The target is a cysteine desulfurase from an unclassified Lactobacillus.

Target sequence: MLKEVNTIKGDDKSYRVNKNIKRYSLTDVGFAKTKRGNFVMQRSLDPMDPYTAKKKLKIAIDGDLKLLDMSTTDASGLRAIDIFKNTGDKEAIEQYHFLINNLLDREILEIDE

Starting nanobody, numbered sequentially along the chain: QVKLQQSGGGLVQPGGSLRLSCAASESISGNYVVGWYRQAPGNQRELVATIDNLGMAMYADSVKGRFTISRDNAKNTVYLQMNNLEPGDTAVYYCNLFFLGYDGDDKAYWGQGTQVTVSS

Structure prediction before any mutation:
């Protein structure tokens, strides 16, 4: 659900859309515009299996660049999963943090403190 | 239809270096991953390195510290710098471009392959 602040399942950090966000930054990182005018991106969290992603990160930002939705999902993209549960998802967590830090550095997201 | 043109292979002595290139035929935008794969005779094709559109690189354990994947967005070209080459690196190397479709419309494109031979 699009909200001002969002946190994926199991994470202890929350995020919001960056105050300084620019539309061109979204397209530069690979967000696509939907028919409803939202911006969406989906990425695999399986570093050595780009073709058969079993875990995905989905991010949506509304057309006014105010609201954020984030989830980590199974392969279907429909079922939320907790990548922080159990030690087996260490590589997915690393890919998640790499992506998030990239979005922070590009002023797309900011940490909600 | 995206075409991938590879160059830069060849014959090299052990301990030598080569740089492989993979150029896309048109401007690539969106959410994609570039991969370098290799296949020696009698072996399965194996992943060597990947780099995504944000610059996140991943490497197979056998090449870490010796190979570096990089990209030049202005030229739509991805590179694999191969240092300290060993006879075991002898293979045909393939670049691959994989689009991560939002609606499940994933697409994949392959380069033609280039031979790398490390002489014993």

All structures here were computed, and the effect of each mutation was inferred from how the modelled interface scored, with nothing measured.

The first variant combined L100I and Y102M in the binder's CDR3 and was predicted to weaken binding. In the starting design, L100 had rested against target R43, while Y102 had lain across target V40, M41, Q42 and K58. The variant could not be placed reliably on the target, so its contacts were unknown. Isoleucine branches closer to the backbone than leucine, and methionine lacks tyrosine's flat ring and hydroxyl; either difference could have mattered.

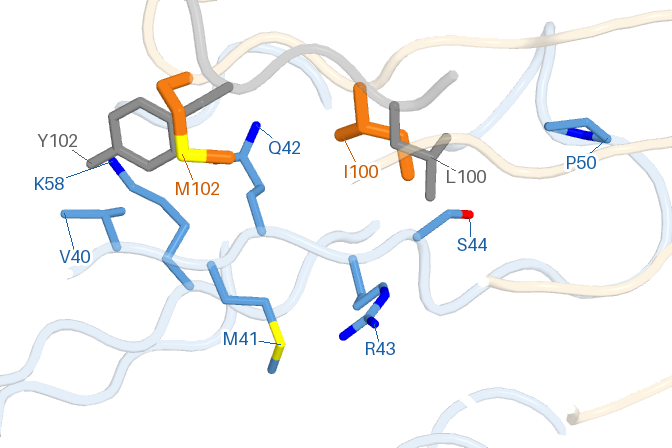
L100I and Y102M near target V40, M41, Q42, R43 and K58, with old side chains in gray, new ones in orange and target residues in blue. Here and below, any dashes link polar atoms that lie close in one sampled model; the discussion ignores those that don't recur across predictions.

F98Y, also in CDR3, scored below the starting design, which remained the running best. Binder F98 had packed against target P50 and Y51, the kind of ring-rich surface that suits an aromatic side chain. Tyrosine added only a hydroxyl, yet the complex became uncertain. The site may have had no room or hydrogen-bonding partner for that polar tip.

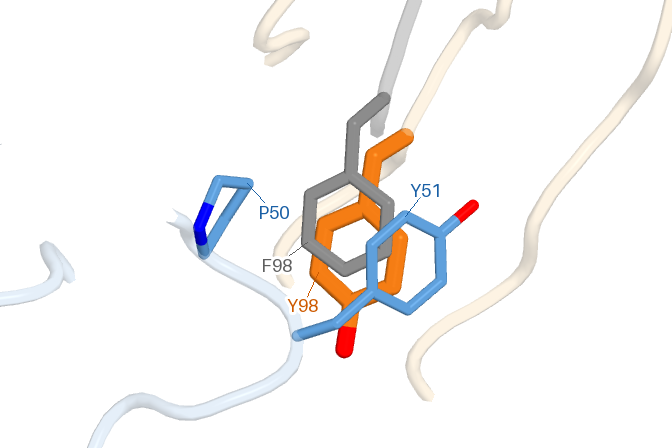
F98Y beside target P50 and Y51.

The CDR2 mutation G55Y was predicted to be deleterious. Binder G55 had only grazed the target's own F98, and no dependable binding mode emerged with tyrosine. Glycine permits backbone angles that other residues find costly, so the mutation may have strained the loop, or the ring may simply have been too bulky.

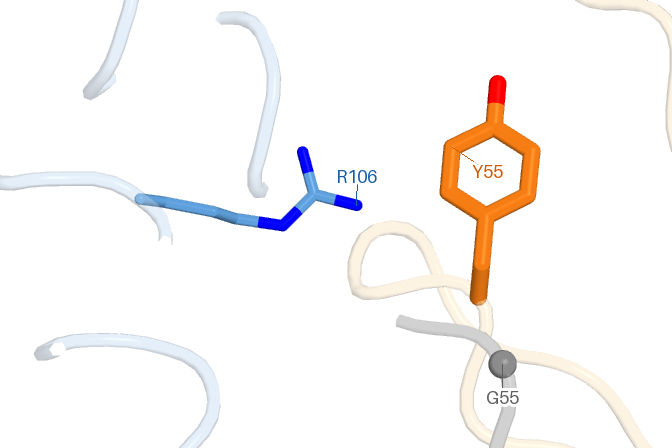
G55Y with target R106.

Y102F was predicted to diminish binding. It removed just the hydroxyl from the CDR3 ring that had covered target V40, M41, Q42 and K58, and the nanobody's placement became doubtful. The hydroxyl may have suited this partly polar patch, an idea consistent with the earlier methionine variant, although the starting contacts showed no hydrogen bond to explain it.

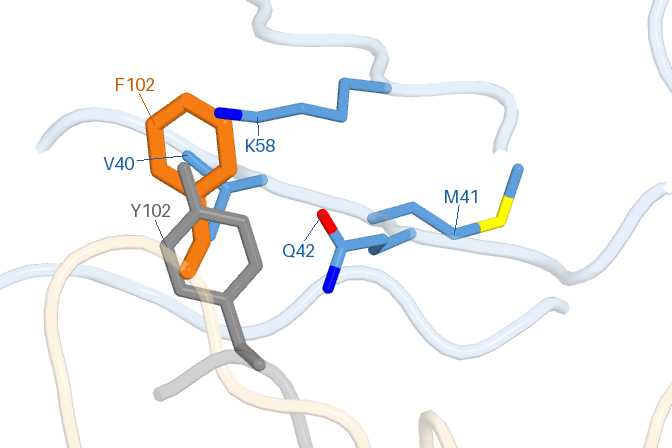
Y102F beside target V40, M41, Q42 and K58.

Pairing N31V in CDR1 with G101L in CDR3 gave a variant that scored below the running best. Binder N31 had hydrogen-bonded to target R43 and to the backbone of target Q42, whereas G101 had only brushed Q42. No trustworthy complex was obtained. Valine's side chain cannot make those bonds, but replacing a loop glycine with leucine could also have been costly.

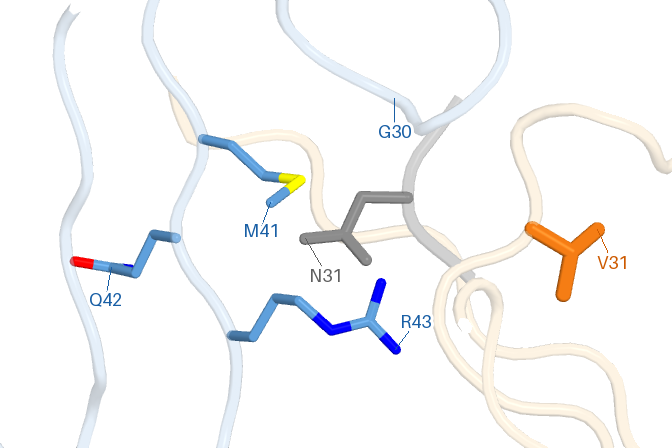
N31V, laid onto the earlier design's pose, near target G30, M41, Q42 and R43.

N96Y, at the base of CDR3, was predicted to weaken binding. Binder N96 had both hydrogen-bonded to target Y51 and packed against it, and with tyrosine the binding mode was unresolved. A much larger side chain probably could not present its polar group where the compact amide had been.

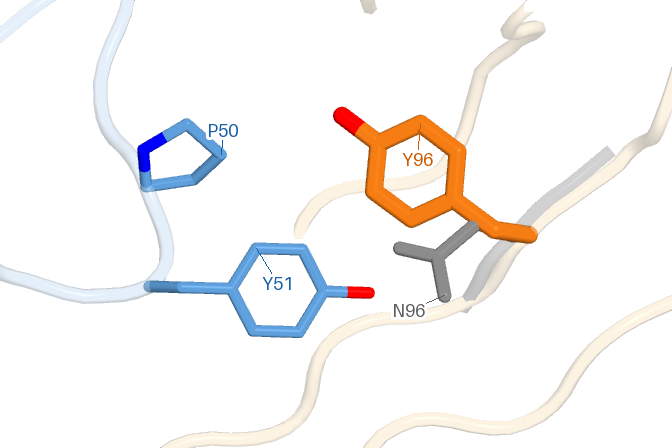
N96Y, laid onto the earlier design's pose, near target P50 and Y51.

L100H was predicted to strengthen binding and became the running best. The leucine in CDR3 had leaned on target R43, but the histidine packed against target P50 instead. Flat rings often sit well against proline, and a partly polar ring may also have been more comfortable than leucine near a charged arginine.

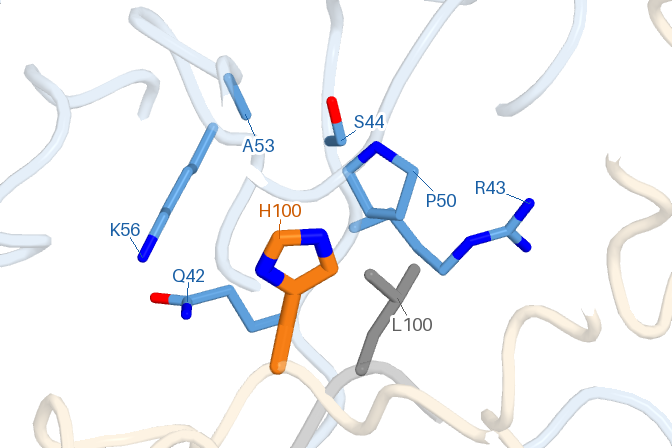
L100H among target Q42, R43, S44 and P50.

On this new background, the CDR2 mutation M56I scored far below the running best. Binder M56 had reached Q95 and F98 on a target helix, and the isoleucine variant had no credible placement. Both side chains are hydrophobic, so shape was the likelier issue: methionine is long and flexible, while isoleucine is shorter and bulky near the backbone.

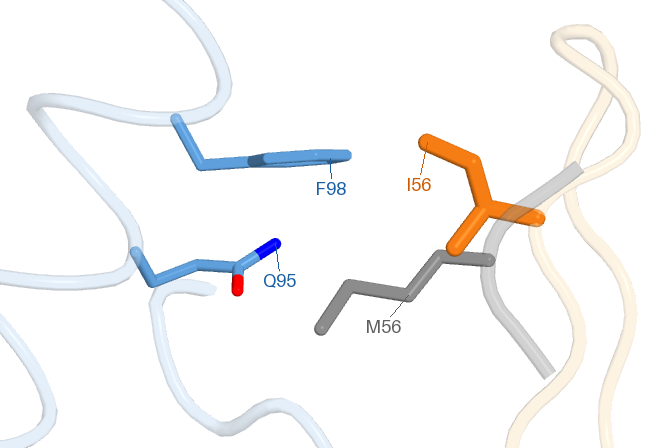
M56I beside target Q95 and F98.

Together, N53L in CDR2 and A108W in CDR3 were predicted to diminish binding sharply. Binder N53 had hydrogen-bonded to target R43 and the backbone of target V29, and the small A108 had sat against target Y51. The resulting complex was too uncertain to interpret. Leucine gave up the polar amide and tryptophan could have crowded Y51, but their effects could not be separated.

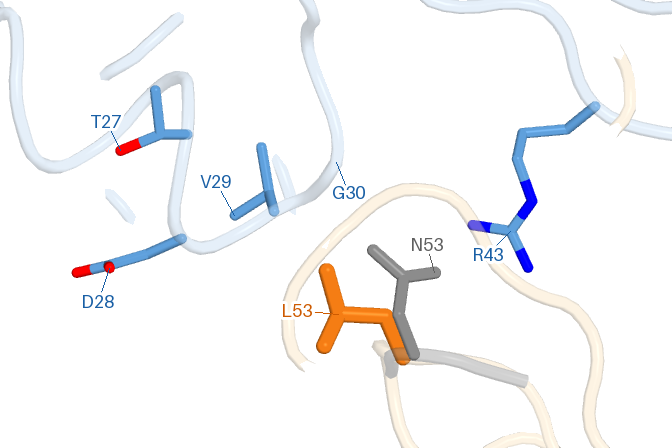
N53L near target D28, V29, G30 and R43.

M56R was predicted to be beneficial and joined L100H in the running best. Where the methionine had packed on target Q95 and F98, the arginine packed on target F98 alone. Like methionine and unlike isoleucine, arginine is long and unbranched near the backbone, and its positive end can interact favorably with an aromatic ring. That chemistry may have helped, though no added contact accounted for the gain.

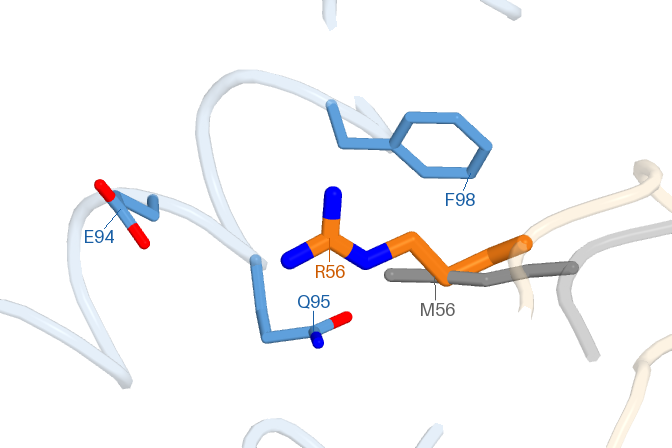
M56R near target E94, Q95 and F98.

The binder mutation F98S was predicted to be strongly deleterious. It removed the CDR3 ring that had covered target P50 and Y51, and the nanobody no longer had a well-defined position. Serine is presumably too small and polar for that surface. Taken with F98Y, the result suggested a need for a large, wholly nonpolar side chain.

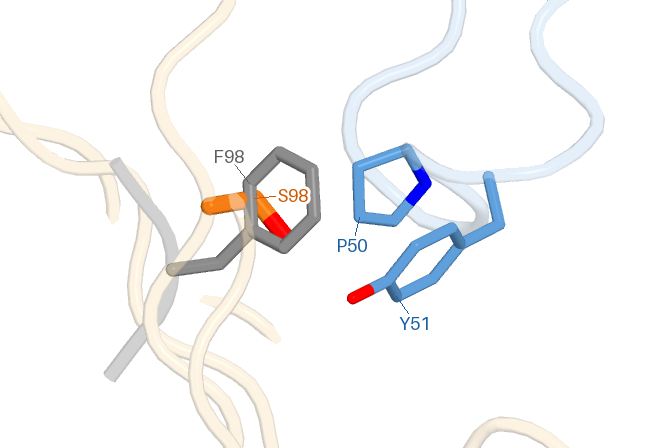
F98S beside target P50 and Y51.

A variant with N53Q and L54Q, neighbors in CDR2, scored far below the running best. Binder Q53 packed on target R43 but lacked the asparagine's hydrogen bonds to R43 and the V29 backbone. Binder Q54 kept only target F98, leaving V29, R43 and N102.

The changes spread further. Binder D52 lost its salt bridge to target R43, N31 lost its bond to the target Q42 backbone, and Y102 came off target T34. Binder Y102 now touched target K58 and binder D106 formed a salt bridge with target K56, but these evidently did not compensate. The polar network around R43 appeared to depend on precise geometry, which either mutation could have disturbed.

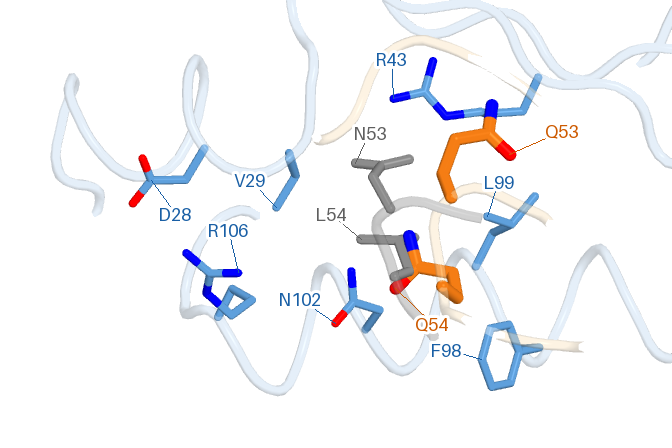
N53Q and L54Q among target V29, R43, F98 and N102.

M58G, in CDR2, was predicted to boost binding and was carried forward. The methionine had packed on target P47, whereas glycine made only glancing contact with P47 and M48. Elsewhere, binder T50 gained a hydrogen bond to the target P47 backbone, and binder R56 gained packing on target P47 and L99. In the binder's framework, Y37 lost its hydrogen bond to target D49 and its packing on Y51, and L47 moved off D49. Removing the side chain seemed to let the target loop settle differently against CDR2, a reminder that a residue can make contacts and still obstruct a better fit.

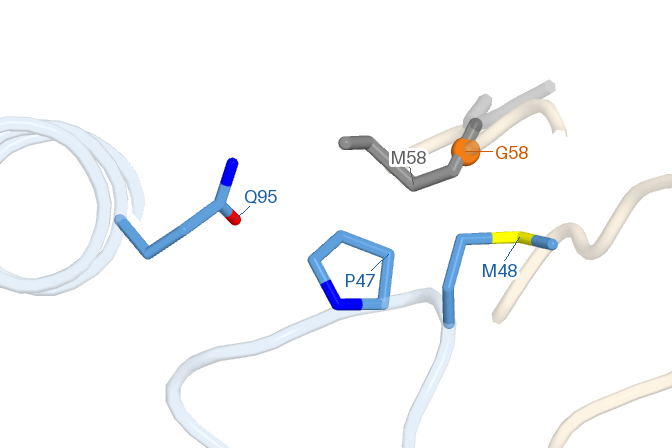
M58G near target P47, M48 and Q95.

L54F scored below the running best. Binder L54 had packed on target V29, R43 and N102, and phenylalanine kept these while also reaching target L99, L103 and R106. The broader contact did not explain the loss. The rigid ring may have fitted less comfortably than leucine, and touching more of the target was no guarantee of improvement.

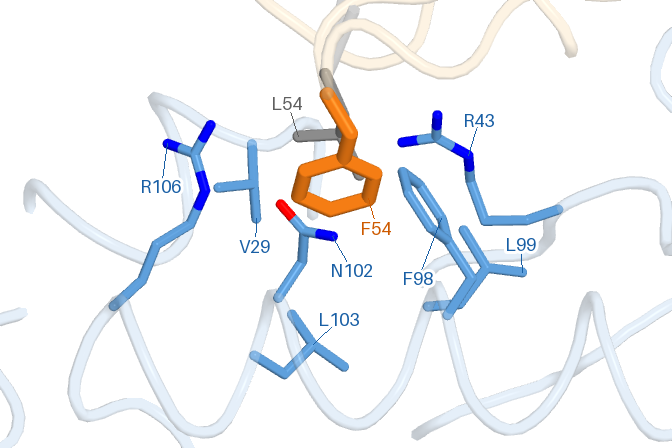
L54F among target V29, R43, L99, N102, L103 and R106.

The combination of A57T in CDR2 and N96D in CDR3 was predicted to strengthen binding, and both entered the running best. Binder T57, like the alanine before it, lay only at the edge of target P47. Binder N96 had by then only hydrogen-bonded to target Y51; D96 kept that bond and also packed against Y51, and binder A108 regained its contact there. Aspartate retains asparagine's size and is a good acceptor for a tyrosine hydroxyl. That offered a plausible explanation, but neither mutation was tested alone.

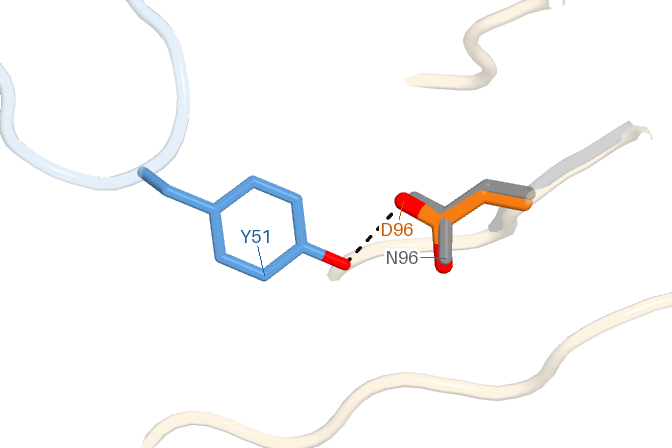
N96D beside target Y51.

R56K with F98G, both in the binder, was predicted to weaken binding greatly. R56 in CDR2 had by now hydrogen-bonded to target Q95 and the S44 backbone while packing on target P47, F98 and L99. Binder F98 in CDR3 had still covered target P50 and Y51. The variant yielded no reliable complex. Lysine keeps the charge but lacks arginine's broad hydrogen-bonding end; however, F98S suggested that losing the ring could have been enough by itself.

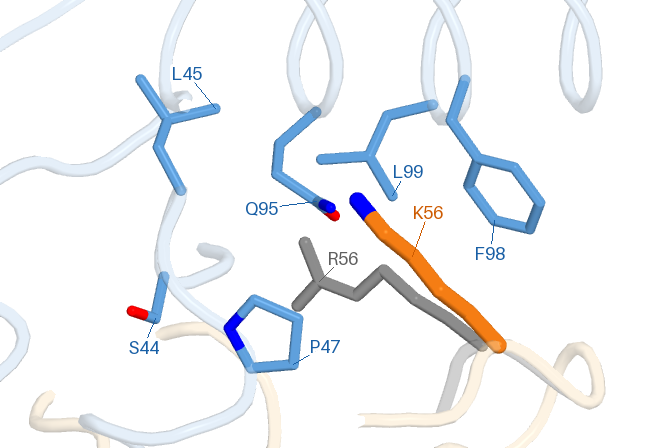
R56K, laid onto the earlier design's pose, near target S44, P47, Q95, F98 and L99.

The CDR2 pair L54P and R56D also scored far below the running best. Binder L54 had packed against target V29, R43 and N102, and R56 had spanned the gap between the target's S44 and P47 and its Q95 helix. The new arrangement could not be established. Proline may have distorted the loop, while aspartate, short and negative, was unlikely to reproduce arginine's reach.

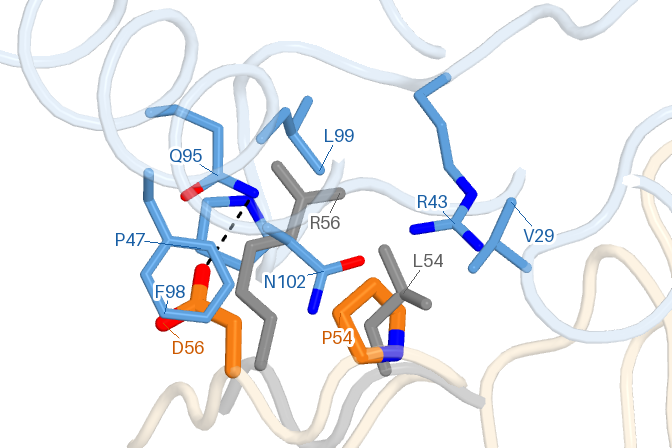
L54P and R56D among target V29, R43, P47, Q95, F98 and N102.

N31E in CDR1 with D52R in CDR2 was predicted to be severely deleterious. Binder N31 had packed on target G30 and R43 and hydrogen-bonded to R43 and the Q42 backbone, while D52 had formed the salt bridge with R43. The variant's placement was unreliable. Arginine at 52 would be expected to repel R43, and the longer glutamate at 31 may have missed asparagine's bonding geometry, so either could have contributed.

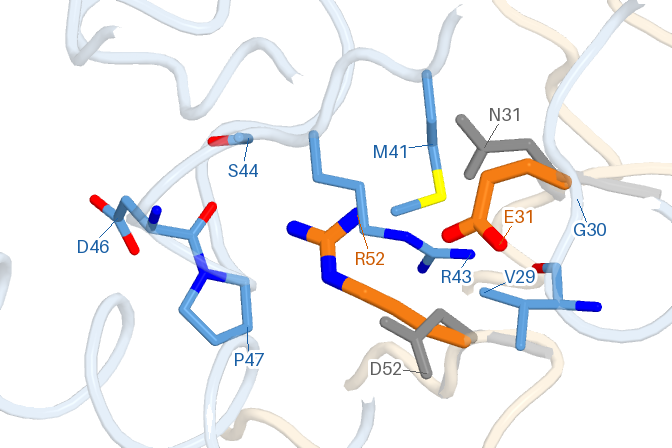
N31E and D52R, laid onto the earlier design's pose, near target G30, R43, S44 and D46.

The best design overall carried M56R, A57T, M58G, N96D and L100H. It scored far above the starting nanobody, and its interface was modelled with confidence.

Final sequence: QVKLQQSGGGLVQPGGSLRLSCAASESISGNYVVGWYRQAPGNQRELVATIDNLGRTGYADSVKGRFTISRDNAKNTVYLQMNNLEPGDTAVYYCDLFFHGYDGDDKAYWGQGTQVTVSS

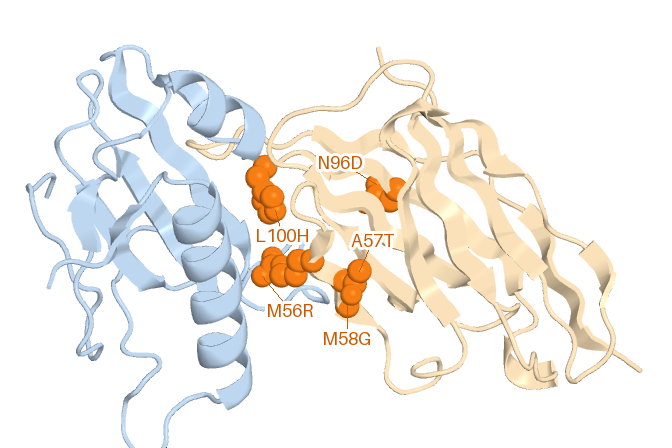
The whole final complex, with the target in pale blue, the binder in pale orange and side chains that differ from the start as orange spheres.

For this target, the predictions favor surrounding R43 with short polar side chains: binder D52 for the salt bridge, and N31 and N53 for hydrogen bonds that extend to the target backbone at Q42 and V29. Beside them, binder position 54 is best served by leucine and 55 by glycine. Position 56 favors a long side chain, with arginine reaching target S44, P47, Q95, F98 and L99, while glycine at 58 appears to leave room for binder T50 to bond to the target P47 backbone.

At target P50 and Y51, the predictions favor phenylalanine at binder 98 and a compact hydrogen-bonding residue at 96, where aspartate succeeded alongside T57. They also prefer histidine at binder 100 and tyrosine at 102, against target T34, V40 and Q42. They argue against a hydroxyl or small residue at binder 98, aromatic bulk at 54, 55 or 96, and isoleucine at 56. Hydrophobic, longer or positive replacements around target R43 also look best avoided, although those were only tried in pairs.